Student: A phenylalanine in a loop of the target lies against several side chains of this nanobody. The target is YusV, a probable siderophore transport ATP-binding protein from Bacillales.

Its sequence is: MLEVKDIEVSYDGITNVVDHVSFSIDRPALVGILGPNGAGKSTLIKGMLKLIPSKGELFFRGQPLKKMQKEVAYVEQKSAIDYTFPITVRECVSLGLYPKLRLMQKLTKKHWQQVDAALEKVKMVEYKNRQIGELSGGQFQRVLIARTLVQEASLIFLDEPFVGIDATSEKIIMDILRSFRDEGKMIMIVHHDLGKVDHYFDEIIMMDKKLIAYGPTKETFVQSNIIGTYGAALGLGVL

The starting nanobody is: QVQLQESGGGLVQAGGSLRLSCAASGNFLLFLVMGWYRQAPGKEREFVAAIFVDGDAKYADSVKGRFTISRDNAKNTVYLQMNSLKPEDTAVYYCASLLAPYWGQGTQVTVSS

This is the structural model for those sequences.
């Protein structure tokens, strides 16, 4: 279903921030990308999606990324977004429709109904005319999920979507992401906190510039792999 | 693969005009909303203007009626026409994308009294 082959990213041409990462996932899943700070987790996503210069390739459902760009959604880390931008919640969500529309197309009443329906699924419809800068981090993350809903993407990448959000927003978002998986979608999540890994993810990828381990969470999220991934960063010896 | 390149800055007398350009390269879906921000020395970066892929535009109150944002989707280029310039408009002007916030390197605009 997803094949990732030899992803390599170097900003200086000398030091690999992501070093020959390869893996495959054969069914729809909620997949966690785990590793210490500076492990290259976000860089791996950007390299896979060719948002930065990179070597290697991504195939989804047997097709190269170049032929699947409209089916891919990328939700960047919230802290990278400028909240001073005067855009309403409804306008922000509506942008998710454009991957599958003609340029300059005016949105129809049906399109705006799809936007409102997505906002209802994330419990944000009463905020539709609010500016995004007025939202909490959890509310804004829900708006970004609604934008993904209207795109109808099949492969979804989220960069640290749970950082700084309330428990209510976390539950709403997780319920939607599990629904996406159950519909046959692939969801890849960069995540730093180890406390809820079993709760969140069906499969995990553990890395520190290189791939350390990957597979089903129950089989992969074990002490030896955790020490192999985090041991140097935590100051733990290897026995 | 994502690159935003500003041009058109310079020195101009108060009351004069300048036209800034921002050429964007990369995936079109990153440029559905494009805009301009500015940062004067010792101040925080502030919003100036934005334009949606359908041509709808938004402006900061301080520039309404004086600045016009436009875009050419075929060239993936955004323009800022700045008229009736004031010394308070002196700043580095940055092109930006909202959906995946990428920033250009900036172009200096200096308005002399």

Where does that phenylalanine fit in?

Tutor: It is the target's F85, met by the binder's V33, F47, A50 and L98. Numbering runs sequentially along each chain, not by an antibody scheme. All structures and binding effects here are computed, not measured in a laboratory.

Student: Would you estimate that L99M, in CDR3, improves, impairs or maintains binding?

Tutor: It is predicted to improve binding. The leucine only grazes the target's L95 and R147, while methionine settles against L95, on a helix. A longer, flexible side chain probably reaches this hydrophobic surface more easily. The change is carried forward.

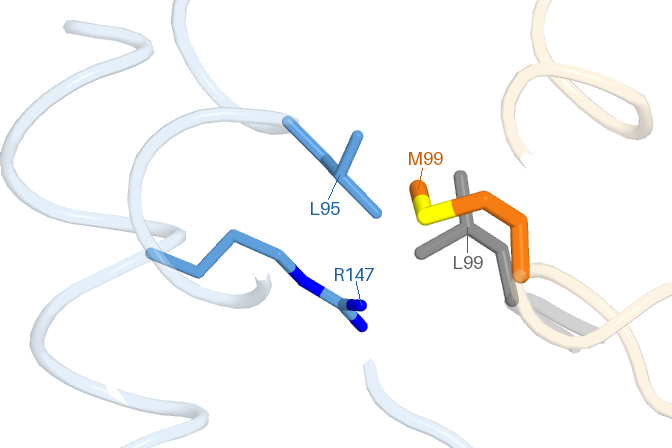
L99M beside the target's L95 and R147, with the old side chain gray, the new one orange and target residues blue. Here and below, any dashes link polar atoms that lie close in one sampled model; the discussion ignores those that don't recur across predictions.

Student: How does the V53I variant, in CDR2, stack up against the best design so far?

Tutor: Roughly level in predicted binding. Valine touches the target's Y98 and M104, and isoleucine keeps only Y98. The extra carbon brings no evident gain in this setting, so valine stays.

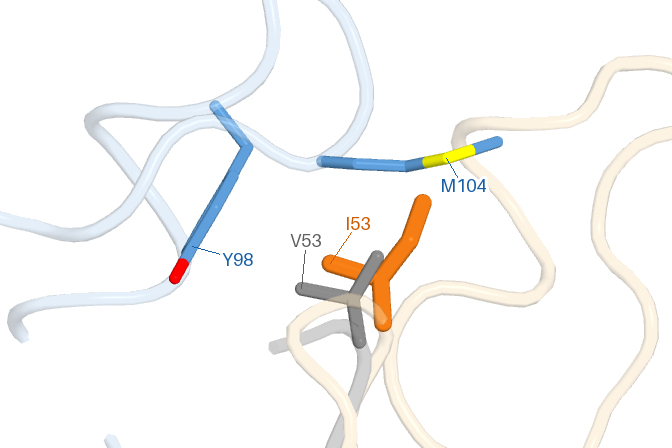
V53I with the target's Y98 and M104.

Student: Could V33S in CDR1, together with F52W in CDR2, boost affinity?

Tutor: No, predicted binding falls sharply. Beforehand, the binder's V33 rests on the target's L95, and its F52 on I87 and E91. The variant cannot be placed reliably, so its contacts are unknown. Serine may be too polar or tryptophan too bulky, but their effects can't be separated. Both are dropped.

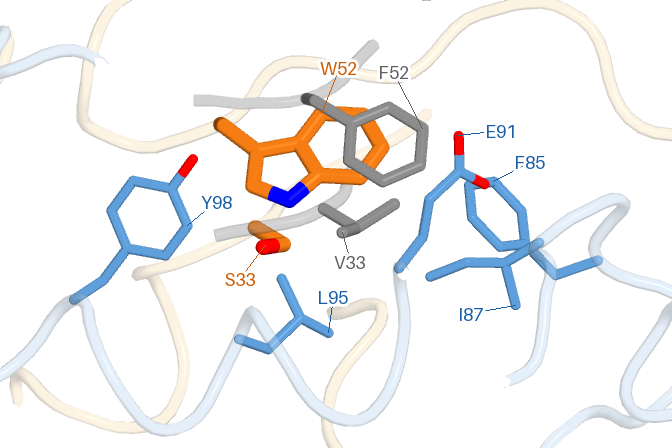
F52W and V33S with the target's F85, I87, E91, L95 and Y98.

Student: Is L29V, in CDR1, likely to make the binder stickier?

Tutor: No, binding is expected to stay about the same. Either side chain lies against the target's P99, so a smaller hydrophobic residue seems adequate. The binder's D54 also picks up a contact with the target's K106, without apparent benefit. Leucine stays.

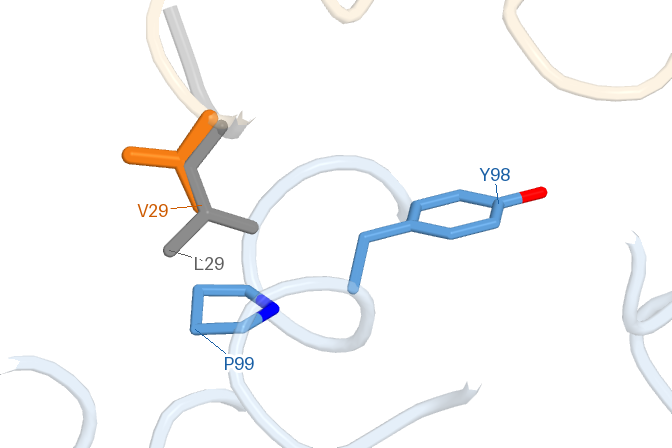
L29V with the target's Y98 and P99.

Student: What does L98R, in CDR3, do to binding?

Tutor: Negative, by prediction. The leucine sits against the target's F85, and with arginine no dependable binding arrangement emerges. A long, charged side chain may be hard to accommodate at this hydrophobic spot, though that is only an inference. The change is set aside.

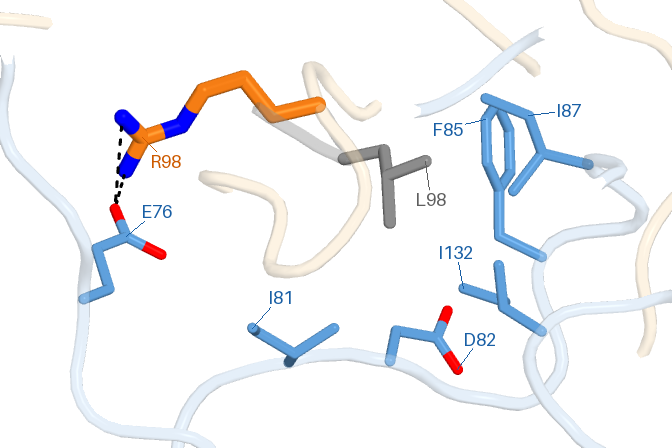
L98R with the target's E76, I81, D82, F85, I87 and I132.

Student: What is your estimate for P101V, also in CDR3?

Tutor: It likely improves binding in the model. Proline touches the target's E76, A80 and I81, whereas valine keeps only E76. Elsewhere, the binder's V53 gains the target's L103. These contacts don't readily explain the improvement, although removing proline's ring may let the loop relax. V101 joins M99 in the best design so far.

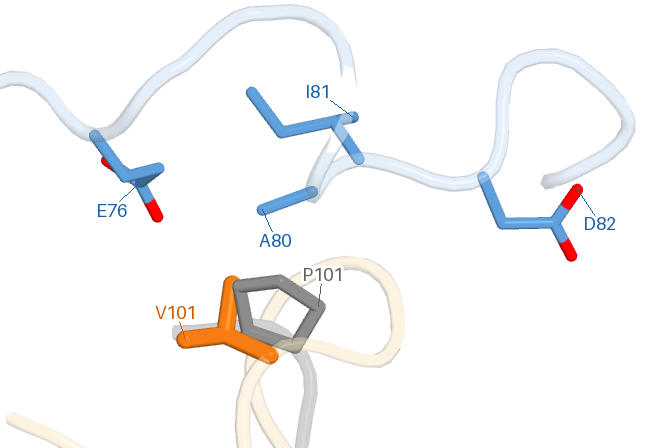
P101V with the target's E76, A80, I81 and D82.

Student: On that background, how does V53I compare?

Tutor: It comes out ahead in predicted binding. Valine contacts the target's Y98 and L103. Isoleucine holds only Y98, but the binder's neighboring D54 gains a hydrogen bond to that tyrosine. The same change was neutral before P101V, so its value seems to depend on how the rest of the binder sits. I53 is kept.

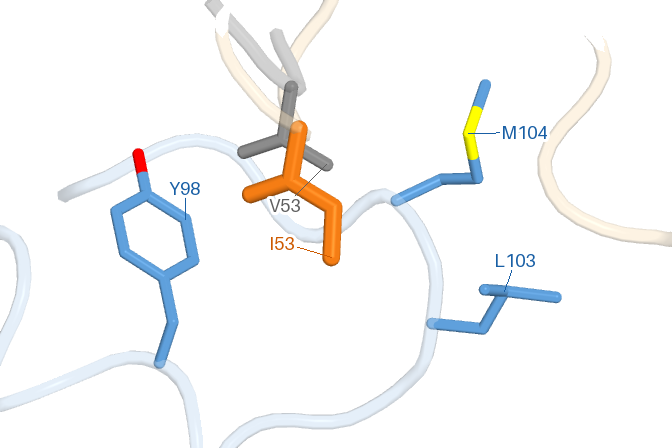
V53I with the target's Y98, L103 and M104.

Student: Could L98K and Y102Q, both in CDR3, strengthen binding?

Tutor: No, a large loss is predicted. The leucine here just brushes the target's E76, while lysine lies against F85. The binder's Y102 rests on the target's L51 and I52 and hydrogen-bonds to their backbone; glutamine retains only the bond to L51. The binder's D54 also loses its bond to the target's Y98. Lost aromatic packing and a poorly placed charge, recalling L98R, are both plausible causes. Neither change is isolated, and neither is kept.

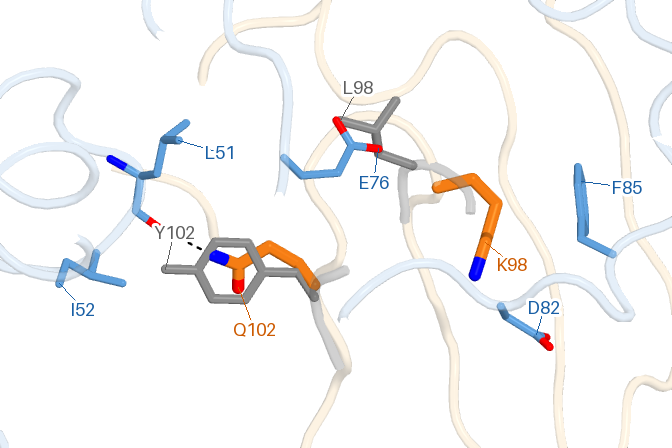
L98K and Y102Q with the target's L51, I52, E76, D82 and F85.

Student: Would A100G, in the same loop, make the binder stickier?

Tutor: No, predicted binding is essentially unchanged. Alanine skims the target's A80 and D82, and glycine only A80, so the methyl group seems to contribute little. The binder's D54 and N73 lose their respective bond to the target's Y98 and contact with M104, at no clear cost. Alanine remains.

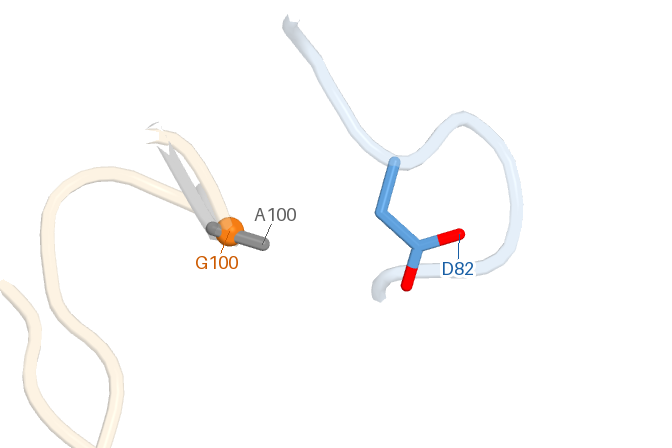
A100G with the target's D82.

Student: What is the effect of D54S with K58R, both in CDR2?

Tutor: Positive, as computed. The aspartate lies against the target's Y98, hydrogen-bonds to it and makes a backbone bond with K106; serine merely brushes Y98. Arginine keeps lysine's contact with the target's P86 and salt bridge with E91, but loses the hydrogen bond to the P86 backbone. Elsewhere, the binder's Q3, L29 and V101 gain contacts with the target's P53, L51 and A80, respectively, while the binder's V2 leaves L51. The overall fit may be better, but neither change can take the credit alone. Both are carried forward.

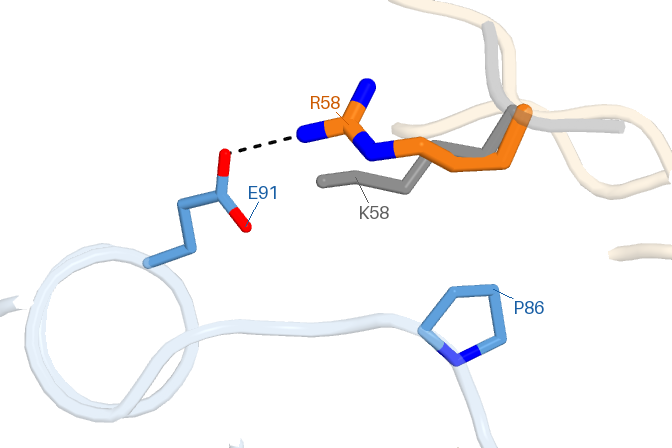
K58R with the target's P86 and E91.

Student: Does R58S then improve, impair or maintain binding?

Tutor: It is predicted to impair binding severely. Serine still touches the target's P86, but the salt bridge with E91 is gone. Farther away, the binder's Q3, N27 and L29 lose their respective contacts with the target's P53, L49 and L51. Lysine and arginine both pair with E91, so a long, positively charged side chain probably helps anchor this side. R58 stays.

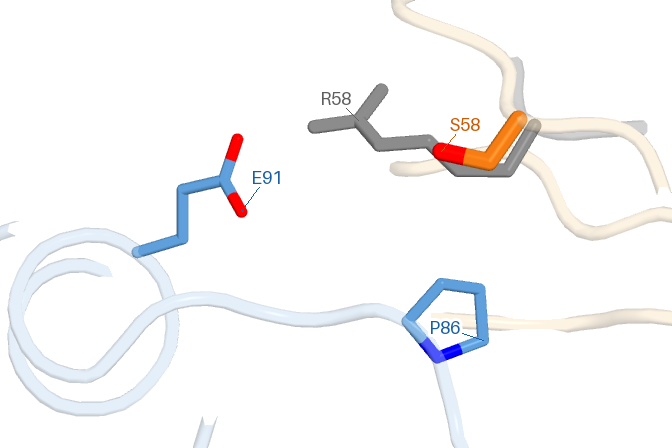
R58S with the target's P86 and E91.

Student: How does F52V, in CDR2, stack up against the best design so far?

Tutor: Far behind in predicted binding. Phenylalanine lies against the target's I87, while valine loses that contact and touches the target's Y98 instead. It is probably too short to fill the ring's place. The earlier variant containing tryptophan also fared badly, so extra size is no assured remedy, though V33S clouds that comparison. F52 is retained.

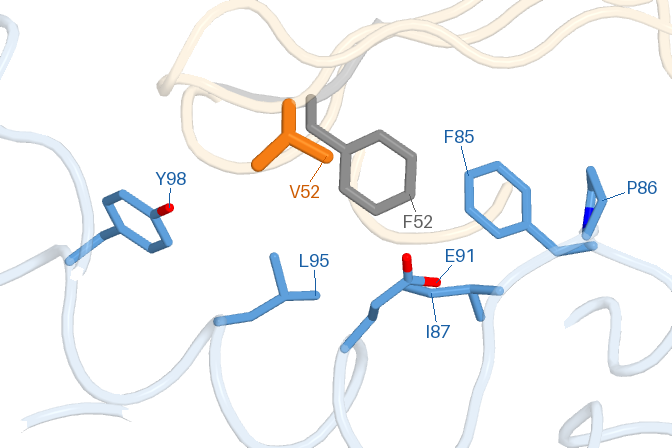
F52V with the target's F85, P86, I87, E91, L95 and Y98.

Student: Could F28G in CDR1, combined with A100V in CDR3, raise affinity?

Tutor: No, computed binding drops steeply. The phenylalanine rests on the target's P99, whereas glycine hardly reaches Q69. Valine trades alanine's light touch on the target's A80 and D82 for contact with Y74. The binder's M99 also loses its backbone hydrogen bond with the target's D82. Either the missing ring or a displaced CDR3 could be responsible, and the pair is discarded.

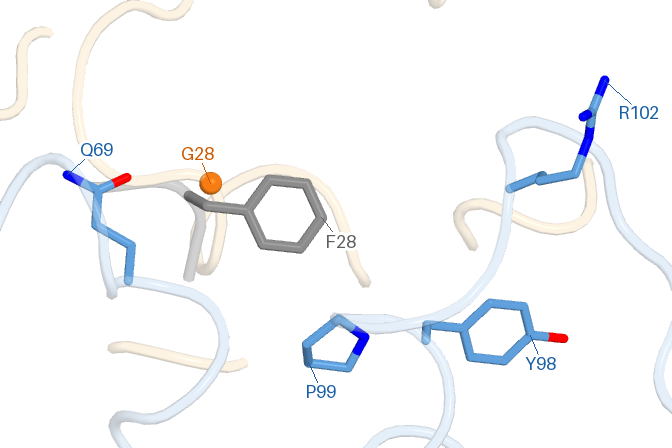
F28G with the target's Q69, Y98, P99 and R102.

Student: Is I53Q, in CDR2, likely to make the binder stickier?

Tutor: No, it is expected to be much less sticky. Glutamine still lies against the target's Y98, but a polar amide probably suits that ring less well than a branched hydrocarbon does. The binder's Q3, L29 and V101 also lose the target's P53, L51 and A80, respectively, suggesting a wider shift. I53 stays.

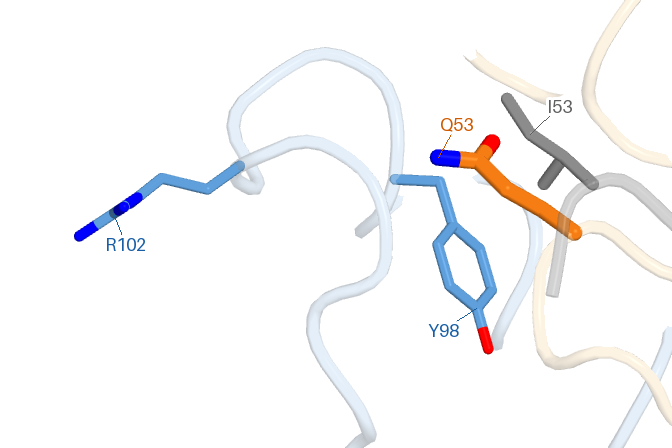
I53Q with the target's Y98 and R102.

Student: And the effect of A100V alone?

Tutor: Negative, and strongly so in the prediction. Alanine sits lightly by the target's A80 and D82, while valine meets L51 and Y74. The binder's M99 loses both its backbone bond with the target's D82 and its contact with F85. Since glycine is tolerated, the likely trouble is branched bulk pushing CDR3 out of place. This change could account for the earlier pair's loss, leaving the effect of F28G unknown. Alanine stays.

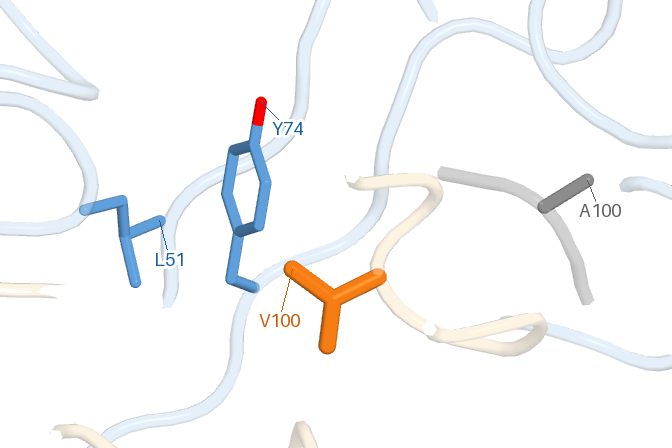
A100V with the target's L51 and Y74, the old binder laid onto the new pose.

Student: Which design is best overall?

Tutor: The one carrying V53I, D54S, K58R, L99M and P101V. Its predicted binding is far better than the starting nanobody's, and its interface is modelled with confidence.

Its sequence is: QVQLQESGGGLVQAGGSLRLSCAASGNFLLFLVMGWYRQAPGKEREFVAAIFISGDARYADSVKGRFTISRDNAKNTVYLQMNSLKPEDTAVYYCASLMAVYWGQGTQVTVSS

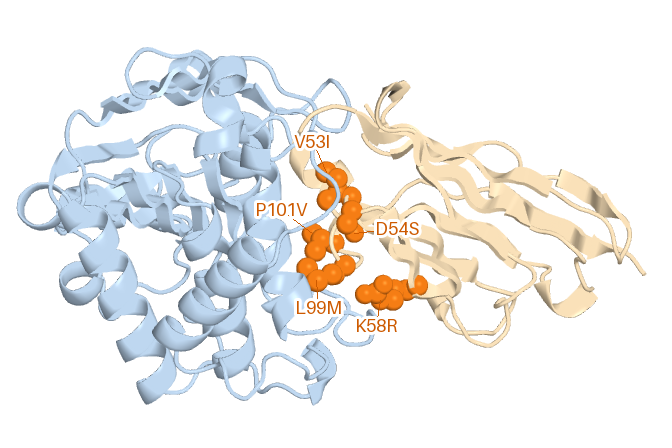
The final complex, with the target pale blue, the binder pale orange and side chains that differ from the start as orange spheres.

Student: So what does this target want from a binder?

Tutor: The predictions favor hydrophobic cover around the target's F85, I87 and L95, supplied by the binder's V33, F47, A50, F52 and M99. In the final model, that methionine reaches the target's F85, I87 and C92. The target's D82 hydrogen-bonds with both the M99 backbone and the binder's framework Y37.

Around this core, they favor phenylalanine at binder position 52, isoleucine at 53 against the target's Y98, and a long, positively charged side chain at 58 to pair with the target's E91. In CDR3, they prefer alanine or glycine at 100 and valine over proline at 101.

They argue against shrinking the binder's 52 to valine, putting a polar amide at 53, removing the charge at 58, adding a positive charge at 98 or adding branched bulk at 100. The binder's V33, F28 and Y102 were changed only in pairs, so keeping them is the cautious choice.